# Editing a minibinder against NADPH-dependent FMN reductase

The target is an NADPH-dependent FMN reductase from Eubacteriales.

Target sequence: MKALVILGSPRKKMNTDLLLEEVIRGLKSKQVEVDKVELSRLKFDPCISCYACGRTGACYKKDDMTEIYSKFDNSDIIVIGSPIYFNSVTAITKAMIDRCQSFWSSKYVLHHASIDKSKKRKGLFVGVGGAKQGKEGFIGATMVMDLFFKAINTVYMDNMLIDNTDEVFVGDSKEMLTAAYEMGVRLAEE

Starting binder: SSEEEEDEALRRFLREVAPRYERFDPDDDADEVQVRTVLFFGSDDDDLPDPREVKLRATRKDGRITTEIRVRLADGRVRDFDL

A model of the two together, with the target as the first chain:
Amino acid sequence: MKALVILGSPRKKMNTDLLLEEVIRGLKSKQVEVDKVELSRLKFDPCISCYACGRTGACYKKDDMTEIYSKFDNSDIIVIGSPIYFNSVTAITKAMIDRCQSFWSSKYVLHHASIDKSKKRKGLFVGVGGAKQGKEGFIGATMVMDLFFKAINTVYMDNMLIDNTDEVFVGDSKEMLTAAYEMGVRLAEE
Amino acid sequence: SSEEEEDEALRRFLREVAPRYERFDPDDDADEVQVRTVLFFGSDDDDLPDPREVKLRATRKDGRITTEIRVRLADGRVRDFDL
């Protein structure tokens, strides 16, 4: 069993990254092989809306996204973690998602999905807001994730949604860290 | 009672939130069950009990959607709702 864990934060070792590391610990405790990708370390351009993938099912651009497509295909568990900016994921996270237009096109335009449809993938989104946002402040991000997970043939979307981390640092909350660890365990067993 | 007020506040919150976590394909009217779990941490709403875990089981059958919800509060109490 393989998991792909994507960090959409521009900063390492902050709230989002700490939660994802605990999810990874939970996954590894169940012998899941984990591949962690930090988007801030990748060099890739956003989608330019050329629509070449509507004809081929693949993005023509060759950059650090090129290897990410096979990582989605080969994984049984997909975890996306992102800070919440303006009720949604970060710009770099959305840029990665937009570059996955090829999965959407292959599935819904060409009707010949370029991702394995027989694999039962499970998806988790971890959203982290620095300010108080209330539970409604995550809806924009979860709407994006719902359509994205459908495009990559991923089911059973779970969420861990946290705000007010400017006042309560994740690293100081045993409850949050324990919950993230247990979510990783649950993903491996369900 | 204060328990009845708490349940009504939770029900109002759930009516606002649950549809946003139930995403059935409008072009596919097949029967389907979706189960999602949402964990919440962070700020409290003074007028709302602190829901920590919300588990939603949404069923589409014959084009109709019903949602069963289990809420675990931060203090450990569990409440069940139908929407």

All structures and binding outcomes here are computed predictions, not measurements.

## Design 1: p.Phe40Glu

Problem: The starting binder is the first reference, the design to beat. Its Phe40, in strand 1, rests against target Lys135 and Leu161. What does glutamate do there?

Solution: The modelled interface deteriorates sharply, and the binder cannot be placed reliably. The ring probably supplies nonpolar contact that a carboxylate cannot replace, even beside a lysine.

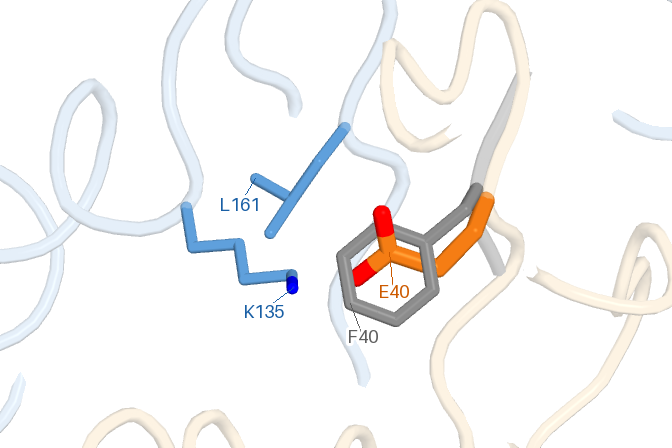
The p.Phe40Glu edit, with the old side chain in gray, the new one in orange, and target Lys135 and Leu161 in blue. Only one of the repeated predictions is pictured each time, with dashes for its possible hydrogen bonds; the text goes by what most predictions agree on, which may be fewer bonds.

## Design 2: p.Ser43Glu

Problem: Ser43, in a binder loop, touches target Lys132 and hydrogen-bonds to target Asp163 through both backbone and side chain. How does glutamate compare?

Solution: It comes out behind in the prediction, with no dependable binding position. A longer, negative side chain probably sits poorly beside the aspartate.

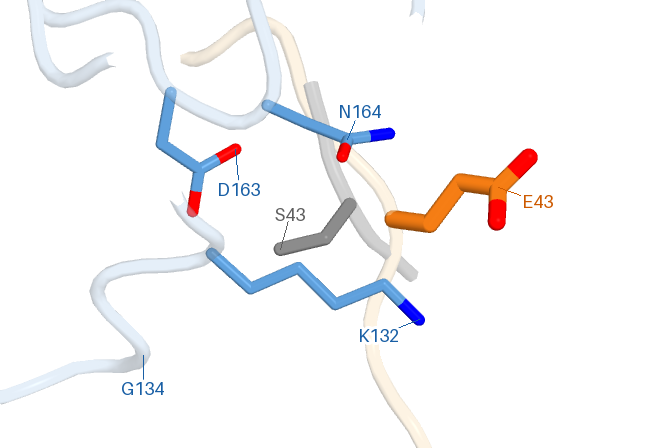
The p.Ser43Glu edit with target Lys132, Gly134, Asp163 and Asn164.

## Design 3: p.Glu16Ile + p.Phe40Asp

Problem: Binder Glu16, in helix 1, lies near the like charge of target Glu136, while binder Phe40 meets target Lys135 and Leu161. What happens with isoleucine and aspartate in their places?

Solution: The design is predicted to bind more weakly, and its placement is uncertain. Losing the ring is a plausible cause, as in design 1, but the isoleucine's own effect cannot be separated.

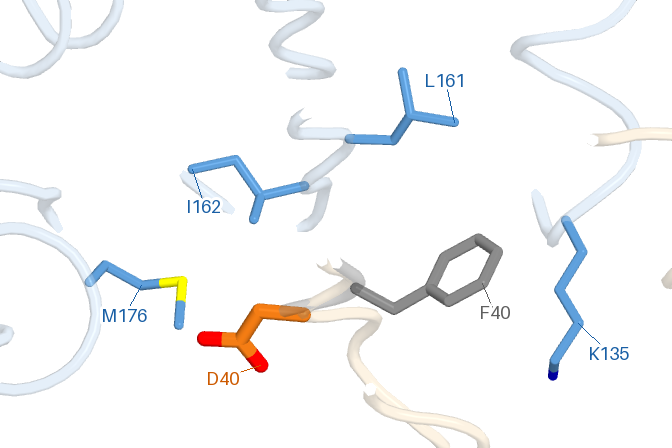
The p.Phe40Asp edit with target Lys135, Leu161, Ile162 and Met176.

## Design 4: p.Arg36His + p.Ser43Asn

Problem: Binder Arg36, in strand 1, forms a salt bridge with target Asp146 and touches target Met157. Binder Ser43 hydrogen-bonds to target Asp163. How do histidine and asparagine fare?

Solution: The modelled interface deteriorates, leaving no trustworthy arrangement to inspect. Histidine, shorter and mostly neutral, is unlikely to keep the salt bridge, though either edit could be responsible.

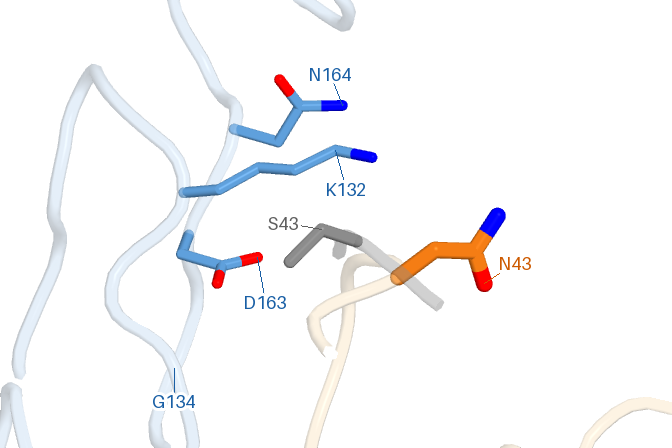
The p.Ser43Asn edit with target Lys132, Gly134, Asp163 and Asn164.

## Design 5: p.Leu39Pro

Problem: In strand 1, binder Leu39 makes backbone-to-backbone hydrogen bonds with target Asn159 and Leu161, and lies against target Met160 and Met183. What is the effect of proline?

Solution: This design falls far behind in the prediction and finds no convincing position on the target. Proline lacks an amide hydrogen and restricts the backbone, so it probably disrupts the pairing of binder and target strands.

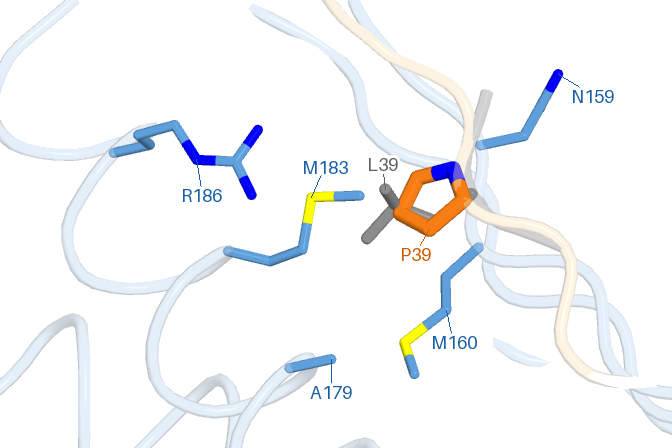
The p.Leu39Pro edit with target Asn159, Met160 and Met183.

## Design 6: p.Glu53Asn

Problem: Binder Glu53, in strand 2, forms a salt bridge with target Arg186. What follows from a neutral asparagine?

Solution: Predicted binding is essentially unchanged, and the reference stays. Asn53 has no consistent partner, and binder Leu39 loses contact with target Met160. The salt bridge apparently adds little, as is common for charge pairs exposed to water.

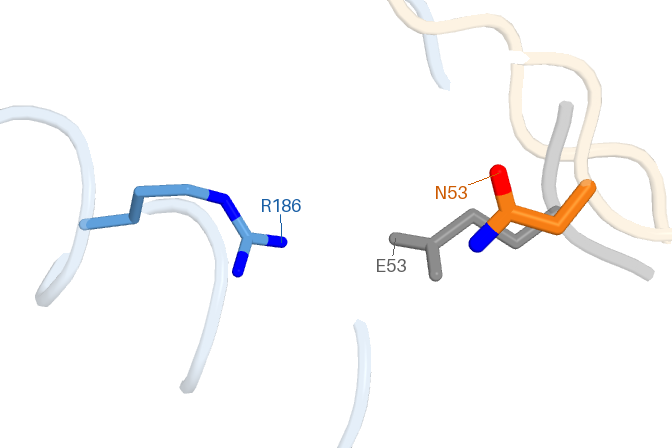
The p.Glu53Asn edit with target Arg186.

## Design 7: p.Ser43Thr

Problem: Binder Ser43 sits against target Lys132 and offers its hydroxyl to target Asp163. How does threonine, with a hydroxyl and an added methyl, compare?

Solution: Weaker binding is predicted, and the binder's position is unresolved. A hydroxyl alone seems insufficient; the branched side chain may crowd the site or alter the loop's shape.

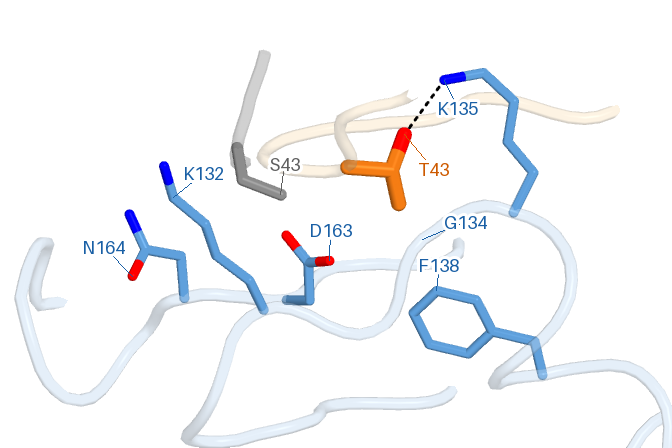
The p.Ser43Thr edit with target Lys132, Gly134 and Asp163.

## Design 8: p.Phe41Arg

Problem: Binder Phe41, in strand 1, nestles among target Met160, Ile162, Glu175, Met176 and Ala179. Its backbone pairs with target Leu161 and Asp163. What does arginine do here?

Solution: The modelled interface deteriorates greatly, and no reliable complex emerges. Placing a charge in this mostly nonpolar pocket probably costs more than the nearby glutamate can repay.

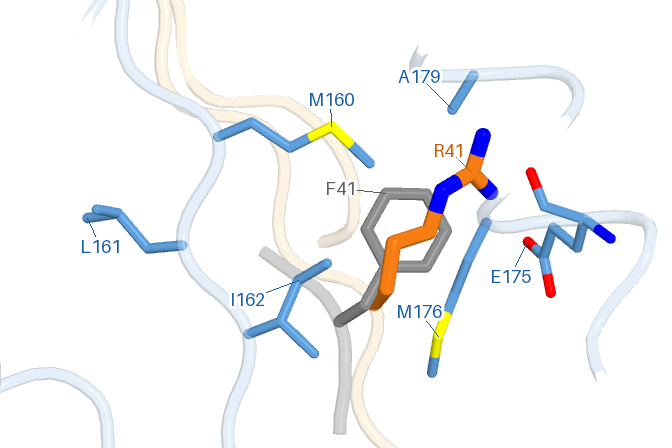
The p.Phe41Arg variant laid onto the reference's pose, with target Met160, Ile162, Glu175, Met176 and Ala179.

## Design 9: p.Glu16Arg

Problem: Binder Glu16 puts a negative charge close to target Glu136. What happens when arginine reverses that charge?

Solution: The design is predicted to bind much more tightly and becomes the reference. Arg16 lies against target Glu136 and forms a salt bridge with it, and binder Phe13 now touches that glutamate too. Turning repulsion into attraction likely explains the large gain.

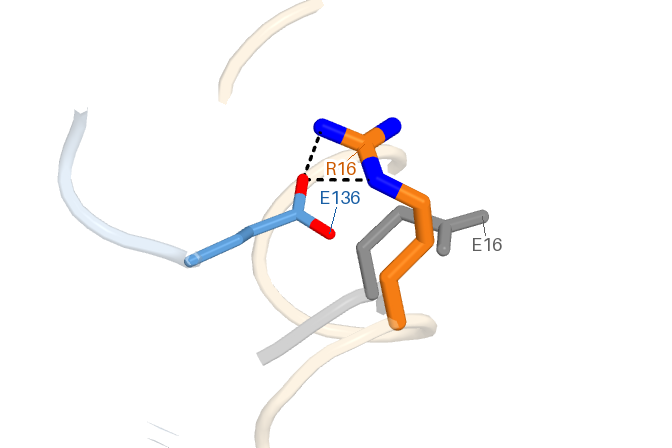
The p.Glu16Arg edit with target Glu136.

## Design 10: p.Arg20His

Problem: In the new reference, binder Arg20 of helix 1 contacts target Ile139 and Met143. How does histidine fare?

Solution: It comes out ahead in the prediction and is carried forward. His20 touches only target Ile139, and binder Phe13 loses its contact with target Glu136. The contacts do not explain the gain, though a mostly neutral ring may suit this nonpolar patch better than a charge.

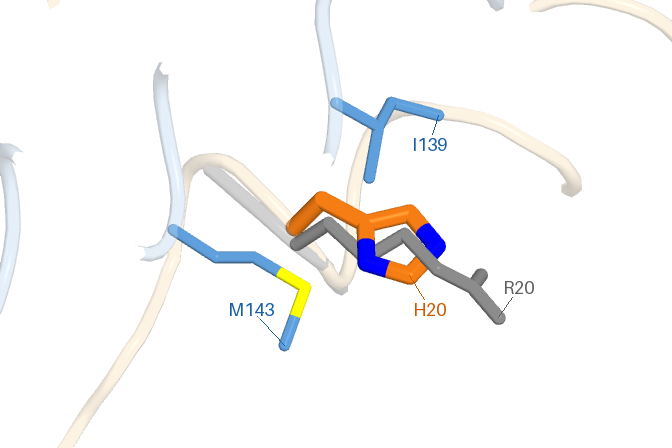
The p.Arg20His edit with target Ile139 and Met143.

## Design 11: p.Leu39Val

Problem: Binder Leu39 pairs with the target strand and reaches target Met160 and Met183. What does the shorter valine do?

Solution: The prediction is about level, so leucine stays. Val39 gives up target Met160 but keeps Met183 and the backbone bonds to Asn159 and Leu161. Together with the proline result, this suggests that strand pairing matters more here than side-chain reach.

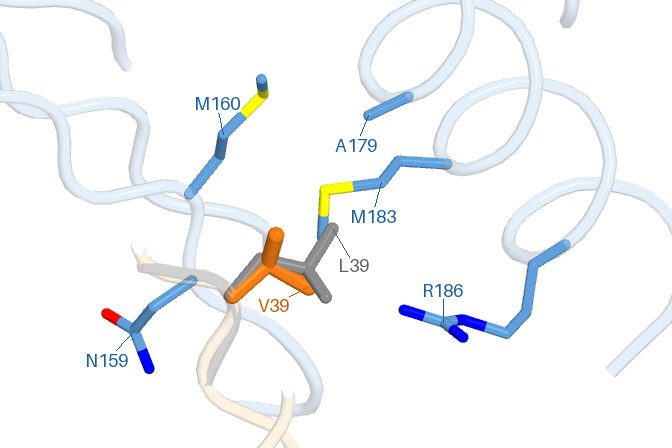
The p.Leu39Val edit with target Asn159, Met160 and Met183.

## Design 12: p.Asp46Pro + p.Pro51Ile

Problem: Of these binder loop residues, Asp46 has no lasting contact with the target, and Pro51 leans on target Lys135. What happens with proline at 46 and isoleucine at 51?

Solution: The modelled interface improves, and both edits enter the reference. Pro46 likewise has no regular partner, Ile51 keeps the contact with target Lys135, and binder Asp50 loses its salt bridge to that lysine. The contacts offer no clear explanation. Loop shape may matter, but neither edit can be credited alone.

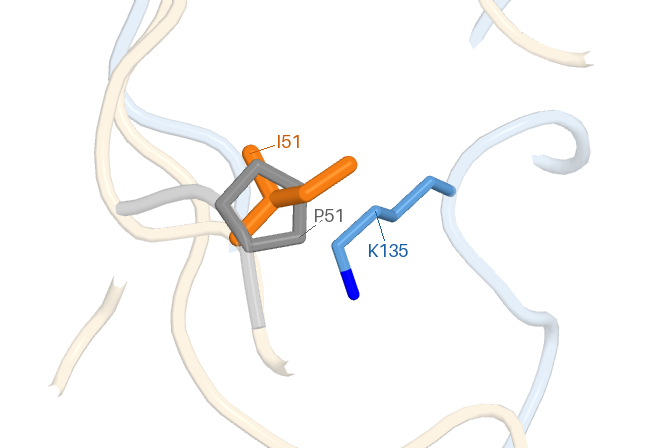
The p.Pro51Ile edit with target Lys135.

## Design 13: p.Ser43Asn

Problem: Binder Ser43 still touches target Lys132 and hydrogen-bonds to target Asp163. What does asparagine do as a single edit?

Solution: The design is predicted to bind more weakly. Asn43 keeps both kinds of hydrogen bond to target Asp163 but rests against Lys135 instead of Lys132. Since glutamate and threonine also fall behind, serine's small size may be what suits this site.

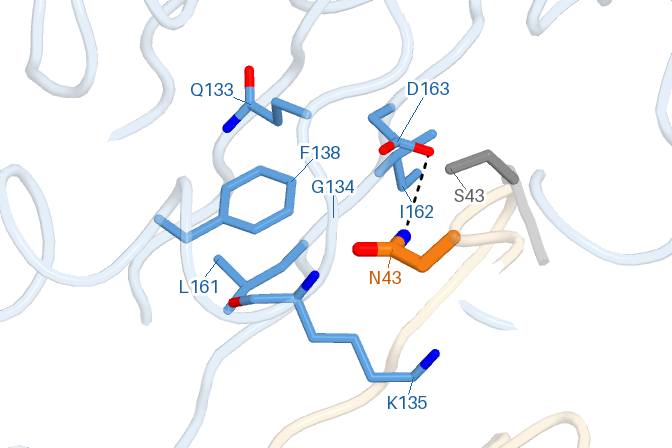
The p.Ser43Asn edit with target Gly134, Lys135 and Asp163.

## Design 14: p.Arg36Trp + p.Ile51Glu

Problem: Binder Arg36 forms its salt bridge with target Asp146, and now also touches target Tyr156 and hydrogen-bonds to its backbone. Binder Ile51 contacts target Lys135. How do tryptophan and glutamate compare?

Solution: The pair comes out far behind in the prediction. Trp36 still touches target Tyr156 but makes neither polar interaction, Glu51 only grazes target Lys135, and binder Tyr21 loses contact with target Thr142. Losing arginine's bonds may be costly, consistent with design 4, but the edit at 51 may also contribute.

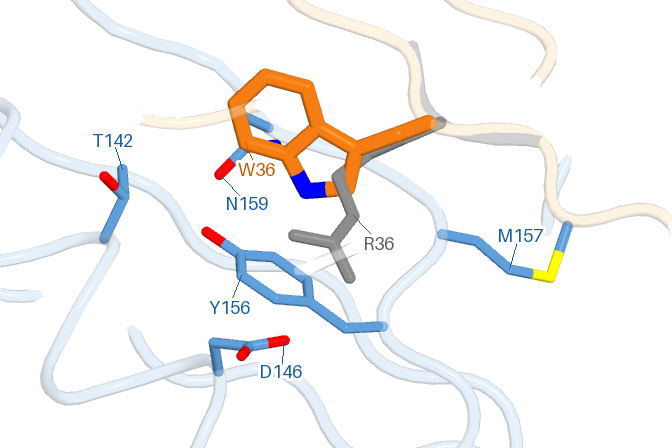
The p.Arg36Trp edit with target Thr142, Asp146 and Tyr156.

## Design 15: p.Val35Glu + p.Leu39Val

Problem: In strand 1, binder Val35 just brushes target Tyr156 and Met157, while binder Leu39 pairs with the target strand and meets its Met160 and Met183. What follows from glutamate at 35 and valine at 39?

Solution: The modelled interface holds about even, and neither edit is kept. Glu35 remains at the margin, and Val39 retains the backbone bonds and the contact with target Met183. Position 35 probably tolerates a charge because it is so little involved.

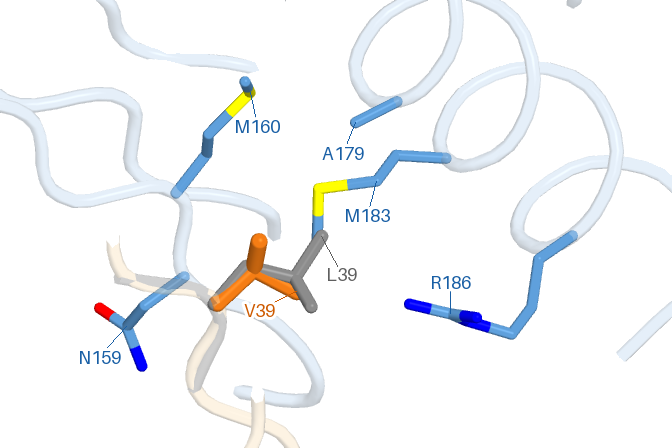
The p.Leu39Val edit with target Asn159, Met160 and Met183.

## Design 16: p.Arg23Thr + p.Phe40Trp

Problem: Arg23, in a binder loop, forms a salt bridge with target Asp146. Its backbone hydrogen-bonds to target Lys150, whose positive charge lies near its own. Binder Phe40 contacts target Lys135 and Leu161. What do threonine and tryptophan do?

Solution: Tighter binding is predicted, and this design becomes the reference. Thr23 hydrogen-bonds to target Asp146 and Lys150. Trp40 keeps the old ring's contacts, reaches target Phe138 and hydrogen-bonds to the backbone of target Lys135. Binder Tyr21 gains a hydrogen bond to target Thr142, and binder Asp25 and Asp27 gain contacts with target Lys150 and Lys107, respectively. Relief of charge repulsion and the larger ring may both help, but their shares are unknown.

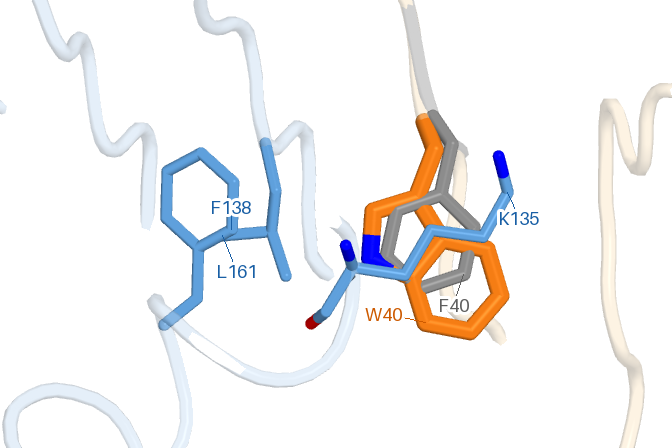
The p.Phe40Trp edit with target Lys135, Phe138 and Leu161.

## The final design and what the predictions favor

Design 16 is the best overall and is predicted to bind much more tightly than the start. It carries p.Glu16Arg + p.Arg20His + p.Arg23Thr + p.Phe40Trp + p.Asp46Pro + p.Pro51Ile.

Final binder: SSEEEEDEALRRFLRRVAPHYETFDPDDDADEVQVRTVLWFGSDDPDLPDIREVKLRATRKDGRITTEIRVRLADGRVRDFDL

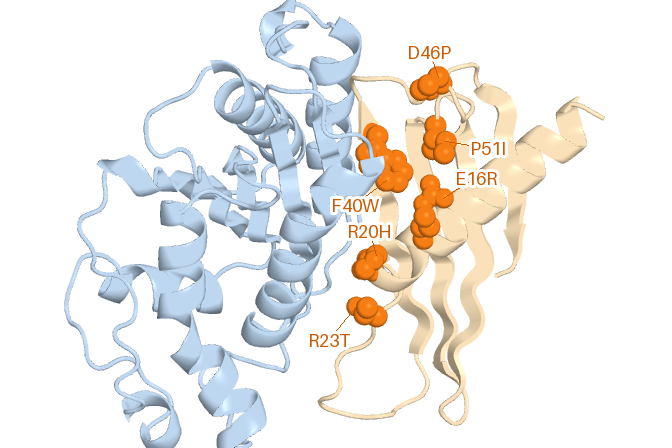
The final complex, with the target in pale blue, the binder in pale orange, and side chains that differ from the start as orange spheres.

The predictions favor a binder whose strand 1 pairs with the target backbone from Met157 to Asp163. Along that binder strand, they favor leucine or valine at 39, an aromatic ring at 40, and phenylalanine in the nonpolar pocket at 41. Just beyond it, a small serine at 43 beats every replacement tried. Arginine at 36, facing target Asp146, appears worth keeping, although it is never edited alone.

In binder helix 1, the predictions favor a positive side chain at 16, opposite target Glu136, and histidine over arginine at 20, beside target Ile139. Binder Thr23 with Trp40, and Pro46 with Ile51, are supported only as pairs. Positions 35 and 53 seem more forgiving.

The choices to avoid in the binder, by these predictions, are proline at 39 in the paired strand, an acidic residue at 40, arginine at 41, a larger side chain at 43, and a negative charge at 16.